Design review of a nanobody against a Pseudomonas akapageensis DUF6508 protein

The starting design was a 122-residue nanobody, modelled against a mostly helical surface of a DUF6508 domain-containing protein from Pseudomonas akapageensis. Every structure described here, and every gain, loss or lack of change in binding, was computed rather than measured.

Target sequence: MEKLPPLSDQALGYVLQFAPSAALLKQLGEDSPQWEEAMMVFQRVLYATRFMAPFDWMKAFSGSKRAEMEDASLLDTADIEQVRRLLIAHVRADRFCPGHLSSIIRDGYLDRALDRLRVLSVAP

Starting nanobody: QVQLQESGGGLVQAGGSLRLSCAASGTDKIIDFMGWYRQAPGKERELVAGILKGGTTLYADSVKGRFTISRDNAKNTVYLQMNSLKPEDTAVYYCAVLVEDEDSPDYLKEYWGQGTQVTVSS

Folding the sequences together gives this model.
């Protein structure tokens, strides 16, 4: 599997700070301008901090691996690099499927991914 | 092609101030993200501050309350006001921008300035 460029603690911190939650979506409404801005800010933060990186996400999550991309239970045991690959894949999939990223946020996927990253960032 | 012109670096005493400027040319579009990164010897480059065209700002924890990022959308220019400078702020500071690019896989392309030295003496 292709290795990603190193992820800094700074990048992780910004992602945790700016990632929108399912609760925020419920509060603002998916069609609100405020939700649209929160989503745009989050995506730009991912690029500006170099959380996004080149990798062939369609090949990595093809065939039998496609279902793993959507299975939130796999986040609970993922390492930092796997959580990062999954998030990159979902961000990129949104470009081809309008509303995809909002949908996985609504389902609690991003909240669960962030919970995993928090555990990993403090683990000895 | 976007070109970045940085200015405002130099030598300053601890507690002093500097203002960095970076003007982007070669596009008529308002640039989506503009930011300042820094790299000290032996350290990795870090995002110091960033600003989106809608006004949302980002700051590294180490500079919050001391540095202020701002932008002039009409000039595609970003500024970094650096107050209460400390010796640990010594680094090469780089302007960077993200511009929409149809040929990029994520439709964004990154442009970098050449860097400007900031040296804070104790």
């Amino acid at each position: 599997m292709e290795k990603l460029p190193p992820l800094s603690d700074q990048a992780l911190g910004y992602v945790l700070q700016f990632a929108p939650s399912a609760a925020l979506l419920k509060q603002l409404g998916e069609d609100s301008p405020q939700w649209e801005e929160a989503m745009m800010v989050f995506q730009r933060v991912l690029y500006a901090t170099r959380f996004m990186a080149p990798f062939d996400w369609m090949k990595a999550f093809s065939g039998s691996k496609r279902a793993e991309m959507e299975d939130a239970s796999l986040l609970d045991t993922a390492d930092i690099e796997q959580v990062r690959r999954l998030l990159i894949a979902h961000v990129r999939a949104d470009r081809f499927c309008p509303g995809h990223l909002s949908s996985i946020i609504r389902d609690g996927y991003l909240d669960r991914a962030l919970d995993r990253l928090r555990v990993l960032s403090v683990a000895p | 092609q976007v070109q970045l012109q940085e200015s405002g670096g130099g030598l300053v005493q601890a507690g002093g101030s500097l203002r960095l400027s970076c003007a982007a040319s070669g596009t008529d579009k308002i640039i989506d993200f503009m930011g300042w990164y820094r790299q000290a010897p032996g350290k990795e480059r870090e995002l110091v501050a960033g600003i989106l065209k809608g006004g949302t700002t980002l700051y590294a924890d180490s500079v919050k309350g001391r540095f202020t990022i701002s932008r002039d959308n009409a000039k595609n220019t970003v500024y970094l006001q650096m107050n209460s400078l400390k010796p640990e702020d010594t680094a090469v500071y780089y302007c960077a921008v993200l511009v929409e690019d149809e040929d990029s896989p994520d439709y964004l392309k990154e442009y970098w300035g050449q860097g400007t030295q900031v040296t804070v003496s104790s």

Residues are numbered sequentially along each chain, not by an antibody scheme, and all replacements are in the nanobody. Its CDR1 lay against target Arg44 and Ala48, while CDR2 covered a hydrophobic patch formed by target Tyr14, Phe18, Val41 and Val45. CDR3 reached target Tyr47, Arg50, Arg92 and Arg95, and the framework added hydrogen bonds to target Gln10, Tyr14 and Ala48. Each mutant was made from the working design, meaning the best so far, and compared with it.

Mutant 1 combined p.Lys53Leu in CDR2 with p.Glu102Asp and p.Asp106Glu in CDR3. Lys53 and Glu102 had no steady contacts, whereas Asp106 hydrogen-bonded to target Tyr47, formed a salt bridge with target Arg92 and packed against both. Predicted binding was weaker, and the starting design was kept. Glu106 held only a backbone hydrogen bond to target Tyr47, and the other two positions still made no steady contact. The longer acid may have fitted poorly, although its effect was not isolated.

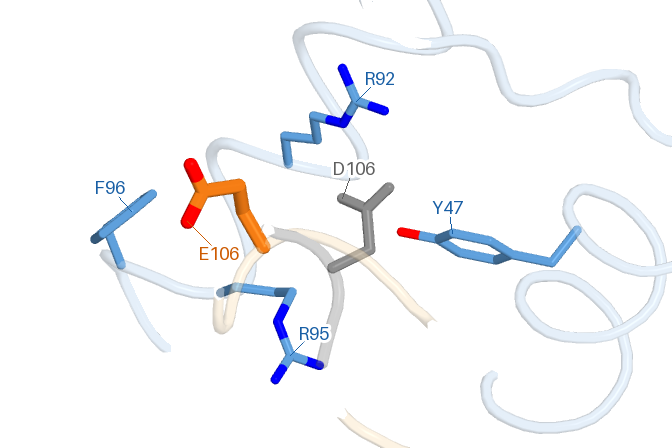
The p.Asp106Glu replacement, with the old side chain in gray, the new one in orange, and target Tyr47, Arg92, Arg95 and Phe96 in blue. These views use one predicted model apiece and draw its polar contacts as dashes; the text goes by what most predictions agree on, which may be fewer bonds.

Mutant 2 carried p.Asp32Glu in CDR1, where the aspartate packed against target Arg44 and formed a salt bridge with it. The replacement was computed to be unfavorable and was dropped. Glu32 kept both interactions. Elsewhere, nanobody Thr56 gained contact with target Phe18 and nanobody Leu47 lost its packing on target Tyr14, but these shifts did not clearly explain the result.

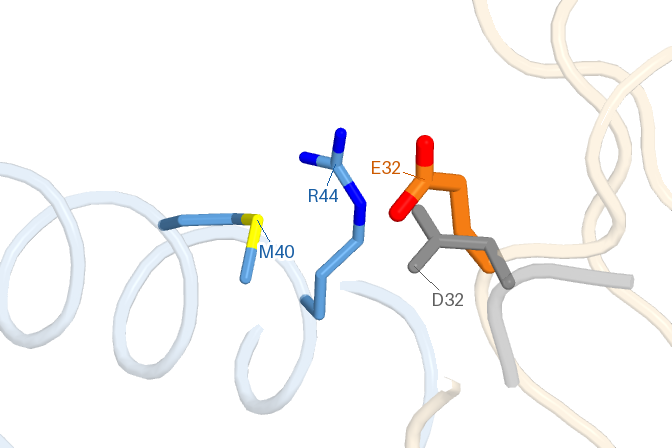
The p.Asp32Glu replacement beside target Met40 and Arg44.

Mutant 3 introduced p.Pro105Asp at a CDR3 position with no steady target contact. It was predicted to strengthen binding, and the mutant became the working design. Asp105 formed a salt bridge with target Arg92 and a hydrogen bond to target Trp57, packing against both and against target Phe96. Nanobody Asp101 and Tyr107 also gained backbone hydrogen bonds, to target Arg95 and Tyr47 respectively. The acid probably suited this arginine-rich site, and removing the proline may have let the loop settle closer.

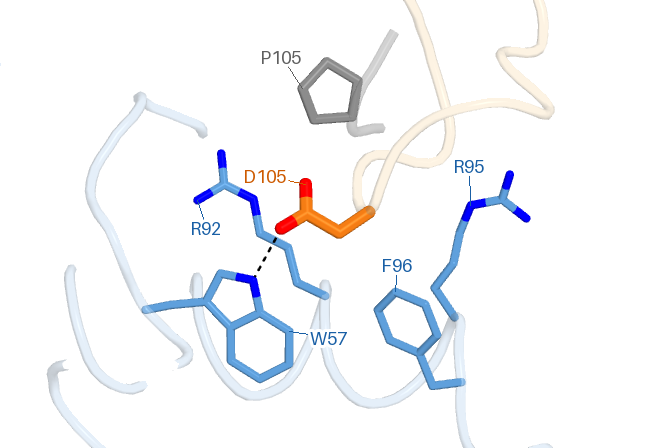
The p.Pro105Asp replacement with target Trp57, Arg92, Arg95 and Phe96.

Mutant 4 paired p.Thr56Phe in CDR2 with p.Leu108Phe in CDR3. Thr56 only grazed target Phe18, Glu37 and Val41, while Leu108 rested on target Arg44 and Tyr47. This was a better predicted binder, and both replacements were carried forward. Phe56 packed against target Phe18 and Val41, though nanobody Leu52 lost its contact with that valine. Phe108 kept the leucine's partners. The rings plausibly covered more of each surface, but their separate contributions were unknown.

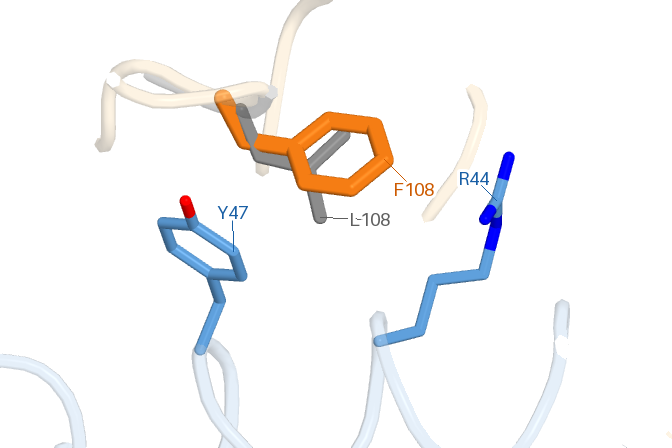
The p.Leu108Phe replacement with target Arg44 and Tyr47.

Mutant 5 made p.Phe108Gln, exchanging the ring that lay on target Arg44 and Tyr47 for a polar amide. This was predicted to destabilize the complex severely, so Phe108 stayed. Gln108 packed only against target Tyr47. Nanobody Leu58, Leu98 and Asp101 also lost contacts with target Phe18, Ala48 and Arg95 respectively. These scattered losses suggested that hydrophobic bulk at position 108 helped seat the wider interface.

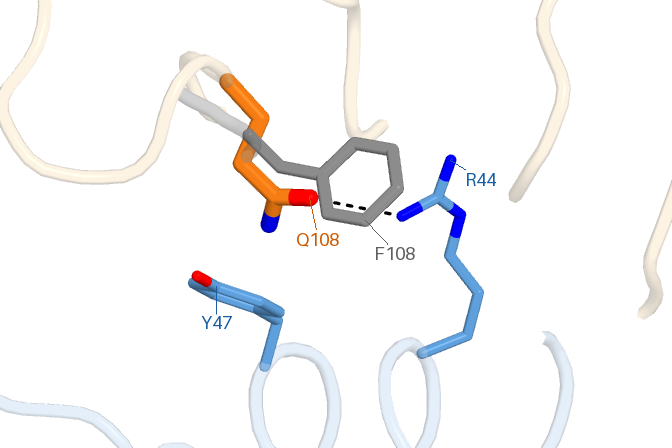
The p.Phe108Gln replacement with target Arg44 and Tyr47.

Mutant 6 brought together p.Asp32Glu, p.Glu102Asp and the CDR3 replacement p.Glu110Gln. Asp32 and Glu110 formed salt bridges with target Arg44 and Arg50 respectively, and Glu102 just brushed target Arg95. Predicted binding was stronger, and all three entered the working design. Positions 32 and 102 kept their contacts, while Gln110 gave up the salt bridge and only skimmed the target. In the framework, Glu46 gained a hydrogen bond to target Gln10, and Leu47 gained packing and a backbone hydrogen bond with target Tyr14. Nanobody Tyr59 lost its bond to that tyrosine, and nanobody Trp112 left target Arg50. The framework may have found a better seat, though no single replacement could be credited.

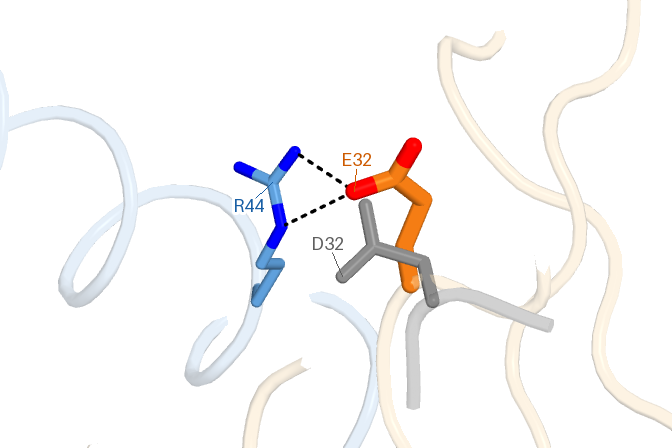
The p.Asp32Glu replacement facing target Arg44.

Mutant 7 changed three neighbors in CDR3 with p.Asp106Glu, p.Tyr107Asp and p.Phe108Ile. Asp106 engaged target Tyr47, Arg92 and Arg95, Tyr107 packed and hydrogen-bonded with target Tyr47, Asp94 and Arg95, and Phe108 lay on target Arg44 and Tyr47. The mutant was a much poorer predicted binder and was discarded. Glu106 had no steady contact. Asp107 still reached target Tyr47 and Arg95 but lost Asp94, while Ile108 kept the ring's partners. The salt bridge from nanobody Glu32 and the newly gained framework hydrogen bonds also disappeared. As in mutant 1, glutamate at 106 failed to reach target Arg92, suggesting that side-chain length mattered, although the other replacements could have shared the blame.

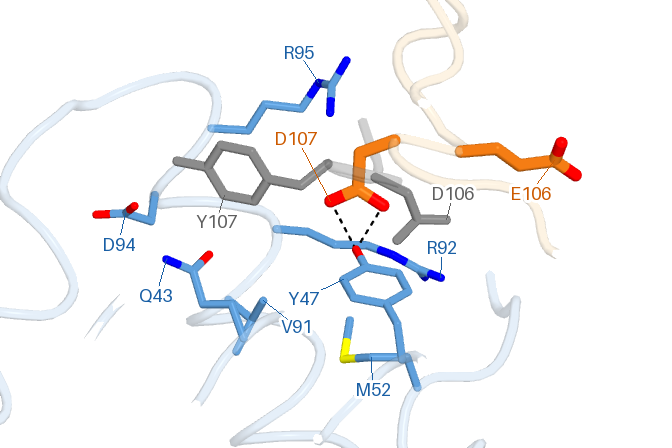
The p.Tyr107Asp and p.Asp106Glu replacements among target residues including Tyr47, Arg92, Asp94 and Arg95.

Mutant 8 restored two starting residues through p.Glu32Asp and p.Gln110Glu. Glu32 was salt-bridged to target Arg44, and Gln110 lightly touched target Tyr47, Ala48 and Arg50. The pair was predicted to weaken binding and was not adopted. Asp32 kept its salt bridge and Glu110 regained one with target Arg50, but the contacts that nanobody Glu46 and Leu47 had gained in mutant 6 were lost. Since Glu32 alone had been unfavorable earlier, Gln110 seemed the likelier source of the advantage, though it was never tested alone.

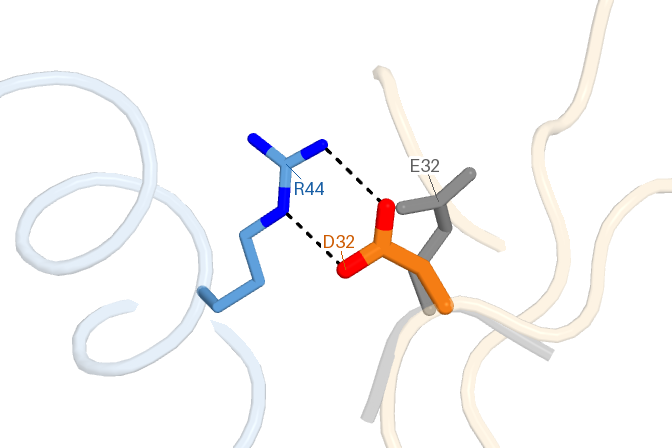
The p.Glu32Asp replacement facing target Arg44.

Mutant 9 combined p.Leu52Asp in CDR2 with p.Tyr107Met. Leu52 packed against target Val41 and Arg44, and Tyr107 held target Tyr47, Asp94 and Arg95. Predicted binding was essentially unchanged, and the working design stood. Asp52 formed a salt bridge with target Arg44, but like charges came close: Asp52 to target Glu37, and nanobody Lys53 to target Arg44. Met107 lost the hydrogen bonds to target Asp94 and Arg95, yet packed against target Met40, Gln43, Tyr47 and Arg95. Gains and losses may have cancelled.

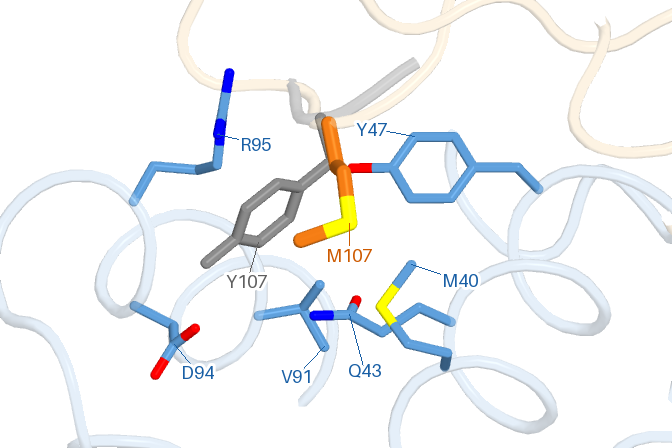
The p.Tyr107Met replacement among target residues including Met40, Gln43, Tyr47 and Arg95.

Mutant 10 carried p.Glu32Tyr, p.Leu98Glu and p.Asp106Ile. Glu32 and Asp106 formed salt bridges with target Arg44 and Arg92 respectively, and Leu98 in CDR3 packed against target Arg44, Tyr47 and Ala48. The combination was computed to be highly unfavorable and was rejected. No reliable binding pose emerged, so new contacts could not be assigned. Removing two salt bridges while putting a charge into a packed site was plausibly too much at once.

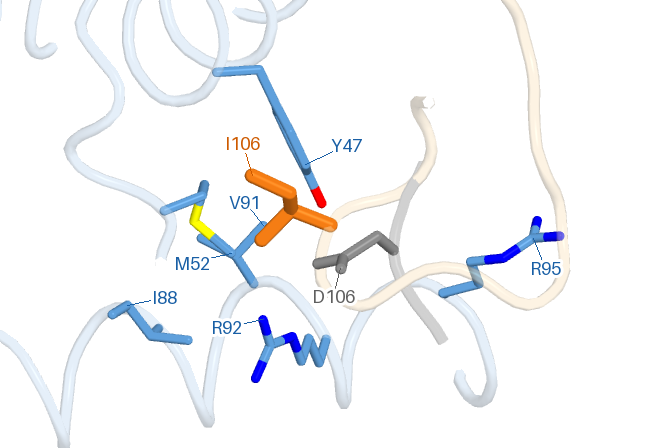
The p.Asp106Ile replacement, with the mutant laid onto the earlier design's pose near target Tyr47, Arg92 and Arg95.

Mutant 11 made p.Glu32Ser, removing the acid paired with target Arg44. The predicted effect was neutral, and Glu32 was retained. Ser32 hydrogen-bonded to the arginine and packed against it, while nanobody Phe56 gained contact with target Glu37. A polar partner apparently sufficed here, even without a charge.

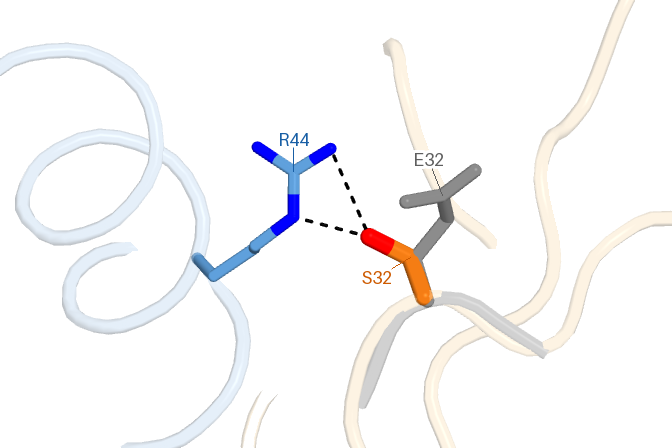
The p.Glu32Ser replacement facing target Arg44.

Mutant 12 introduced p.Leu58Phe in CDR2, where the leucine lay on target Tyr14 and Phe18. Predicted binding stayed about level, so Leu58 remained. Phe58 kept both contacts and also reached target Val45. The patch seemed to accept either hydrophobic side chain without rewarding the extra size.

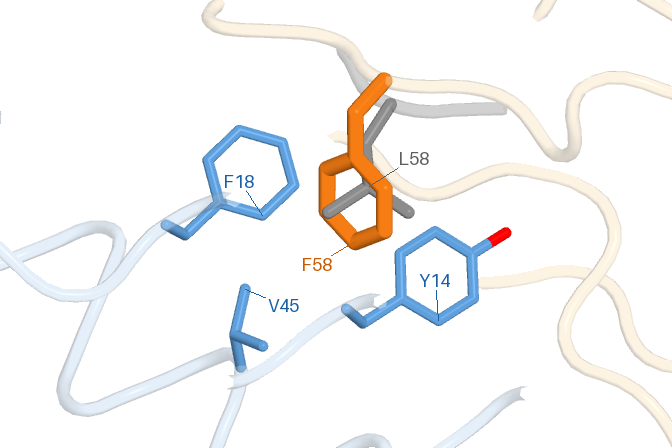
The p.Leu58Phe replacement with target Tyr14, Phe18 and Val45.

Mutant 13 paired p.Leu52Phe with p.Asp105His. Leu52 touched target Val41 and Arg44, while Asp105 engaged target Trp57, Arg92 and Phe96. Together they were predicted to destabilize the complex, and neither was kept. Phe52 lost target Val41. His105 kept the hydrogen bond and packing and added target Met58, but made no salt bridge with target Arg92. Nanobody Glu46 and Leu47 also lost framework contacts. The missing charge was a plausible cause, though inseparable from the change at 52.

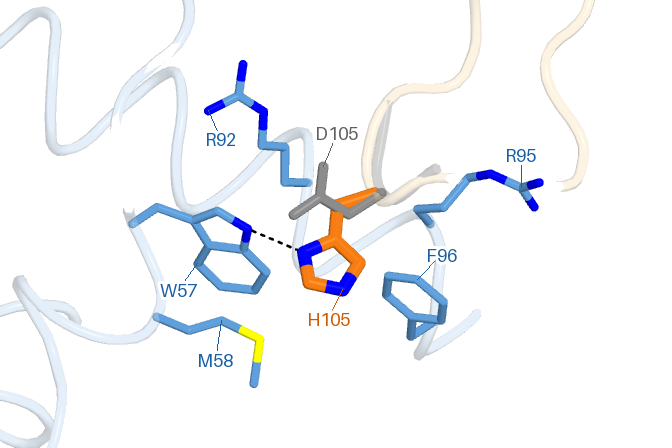
The p.Asp105His replacement with target Trp57, Met58, Arg92, Arg95 and Phe96.

Mutant 14 combined p.Tyr107Trp with p.Phe108Ile. The tyrosine bound target Tyr47, Asp94 and Arg95, and the phenylalanine covered target Arg44 and Tyr47. Predicted binding was far weaker, leaving the working design in place. Trp107 gained a hydrogen bond to target Gln43 but lost target Asp94 altogether, along with its packing on target Tyr47. Ile108 kept the ring's partners, while nanobody Leu98 lost target Arg44. Both mutants containing Ile108 had fared very badly, hinting that a branched side chain was a poor substitute, but both had also changed position 107.

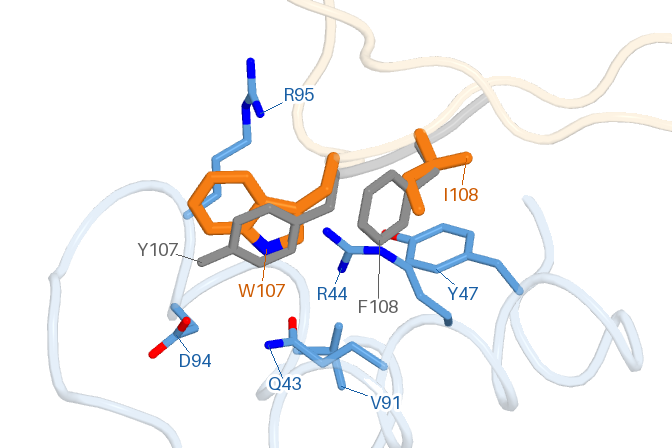
The p.Tyr107Trp and p.Phe108Ile replacements among target residues including Gln43, Arg44, Tyr47, Asp94 and Arg95.

Mutant 15 carried p.Leu98Phe, at a position packed against target Arg44, Tyr47 and Ala48. It was a poorer predicted binder, and Leu98 was kept. Phe98 touched the same residues, but nanobody Glu32 lost its packing on target Arg44, and nanobody Glu46 and Leu47 lost hydrogen bonds to target Gln10 and Tyr14. Despite a few contacts gained elsewhere, the larger ring may have nudged the nanobody out of its preferred position.

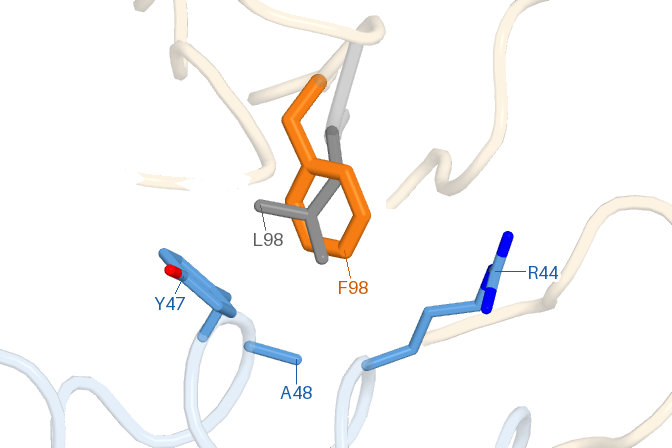
The p.Leu98Phe replacement with target Arg44, Tyr47 and Ala48.

Mutant 16 made p.Ser104Thr in CDR3, where the serine's backbone hydrogen-bonded to target Arg95. The computed effect was negligible, and Ser104 stayed. Thr104 made the same bond, probably because that contact depended little on the side chain.

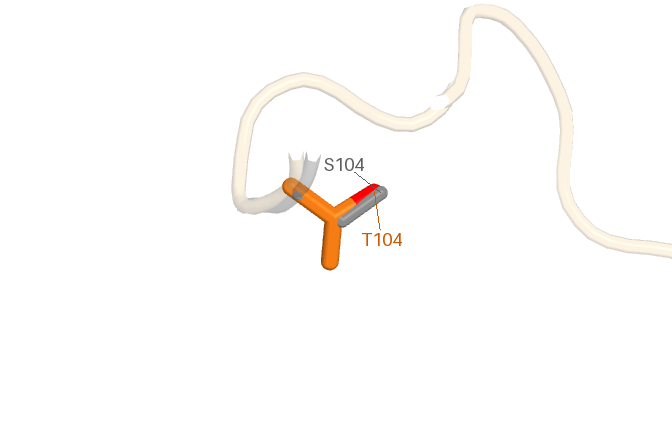
The p.Ser104Thr replacement, with no target residue close enough to be drawn.

The best design overall was mutant 6, which carried p.Asp32Glu, p.Thr56Phe, p.Glu102Asp, p.Pro105Asp, p.Leu108Phe and p.Glu110Gln. Its predicted binding was far stronger than that of the starting design, and its interface was modelled with confidence.

Final nanobody: QVQLQESGGGLVQAGGSLRLSCAASGTDKIIEFMGWYRQAPGKERELVAGILKGGFTLYADSVKGRFTISRDNAKNTVYLQMNSLKPEDTAVYYCAVLVEDDDSDDYFKQYWGQGTQVTVSS

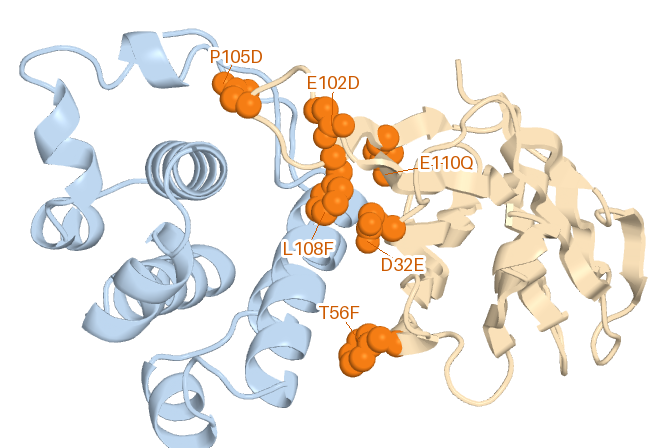
The whole final complex, with the target in pale blue, the nanobody in pale orange and the side chains that differ from the start as orange spheres.

The predictions favored a nanobody that met target Arg92 with short acids at positions 105 and 106, with Asp105 the only single replacement predicted to improve binding. Around target Arg44 and Tyr47 they favored hydrophobic packing, from phenylalanine at 108 and leucine at 98. Tyrosine at 107 linked target Tyr47, Asp94 and Arg95, although methionine was tolerated alongside Asp52. The target patch of Tyr14, Phe18 and Val41 suited phenylalanine at 56 and either leucine or phenylalanine at 58. Position 32 accepted glutamate or serine, and position 104 serine or threonine.

The predictions argued against glutamine at 108 and phenylalanine at 98. Less certainly, because they came with other replacements, they disfavored glutamate or isoleucine at 106, histidine at 105, aspartate or tryptophan at 107, and isoleucine at 108. An extra salt bridge was no guarantee of a gain: the favored design had neutral glutamine at 110, gave up the pairing with target Arg50, and held target Gln10 and Tyr14 through framework Glu46 and Leu47.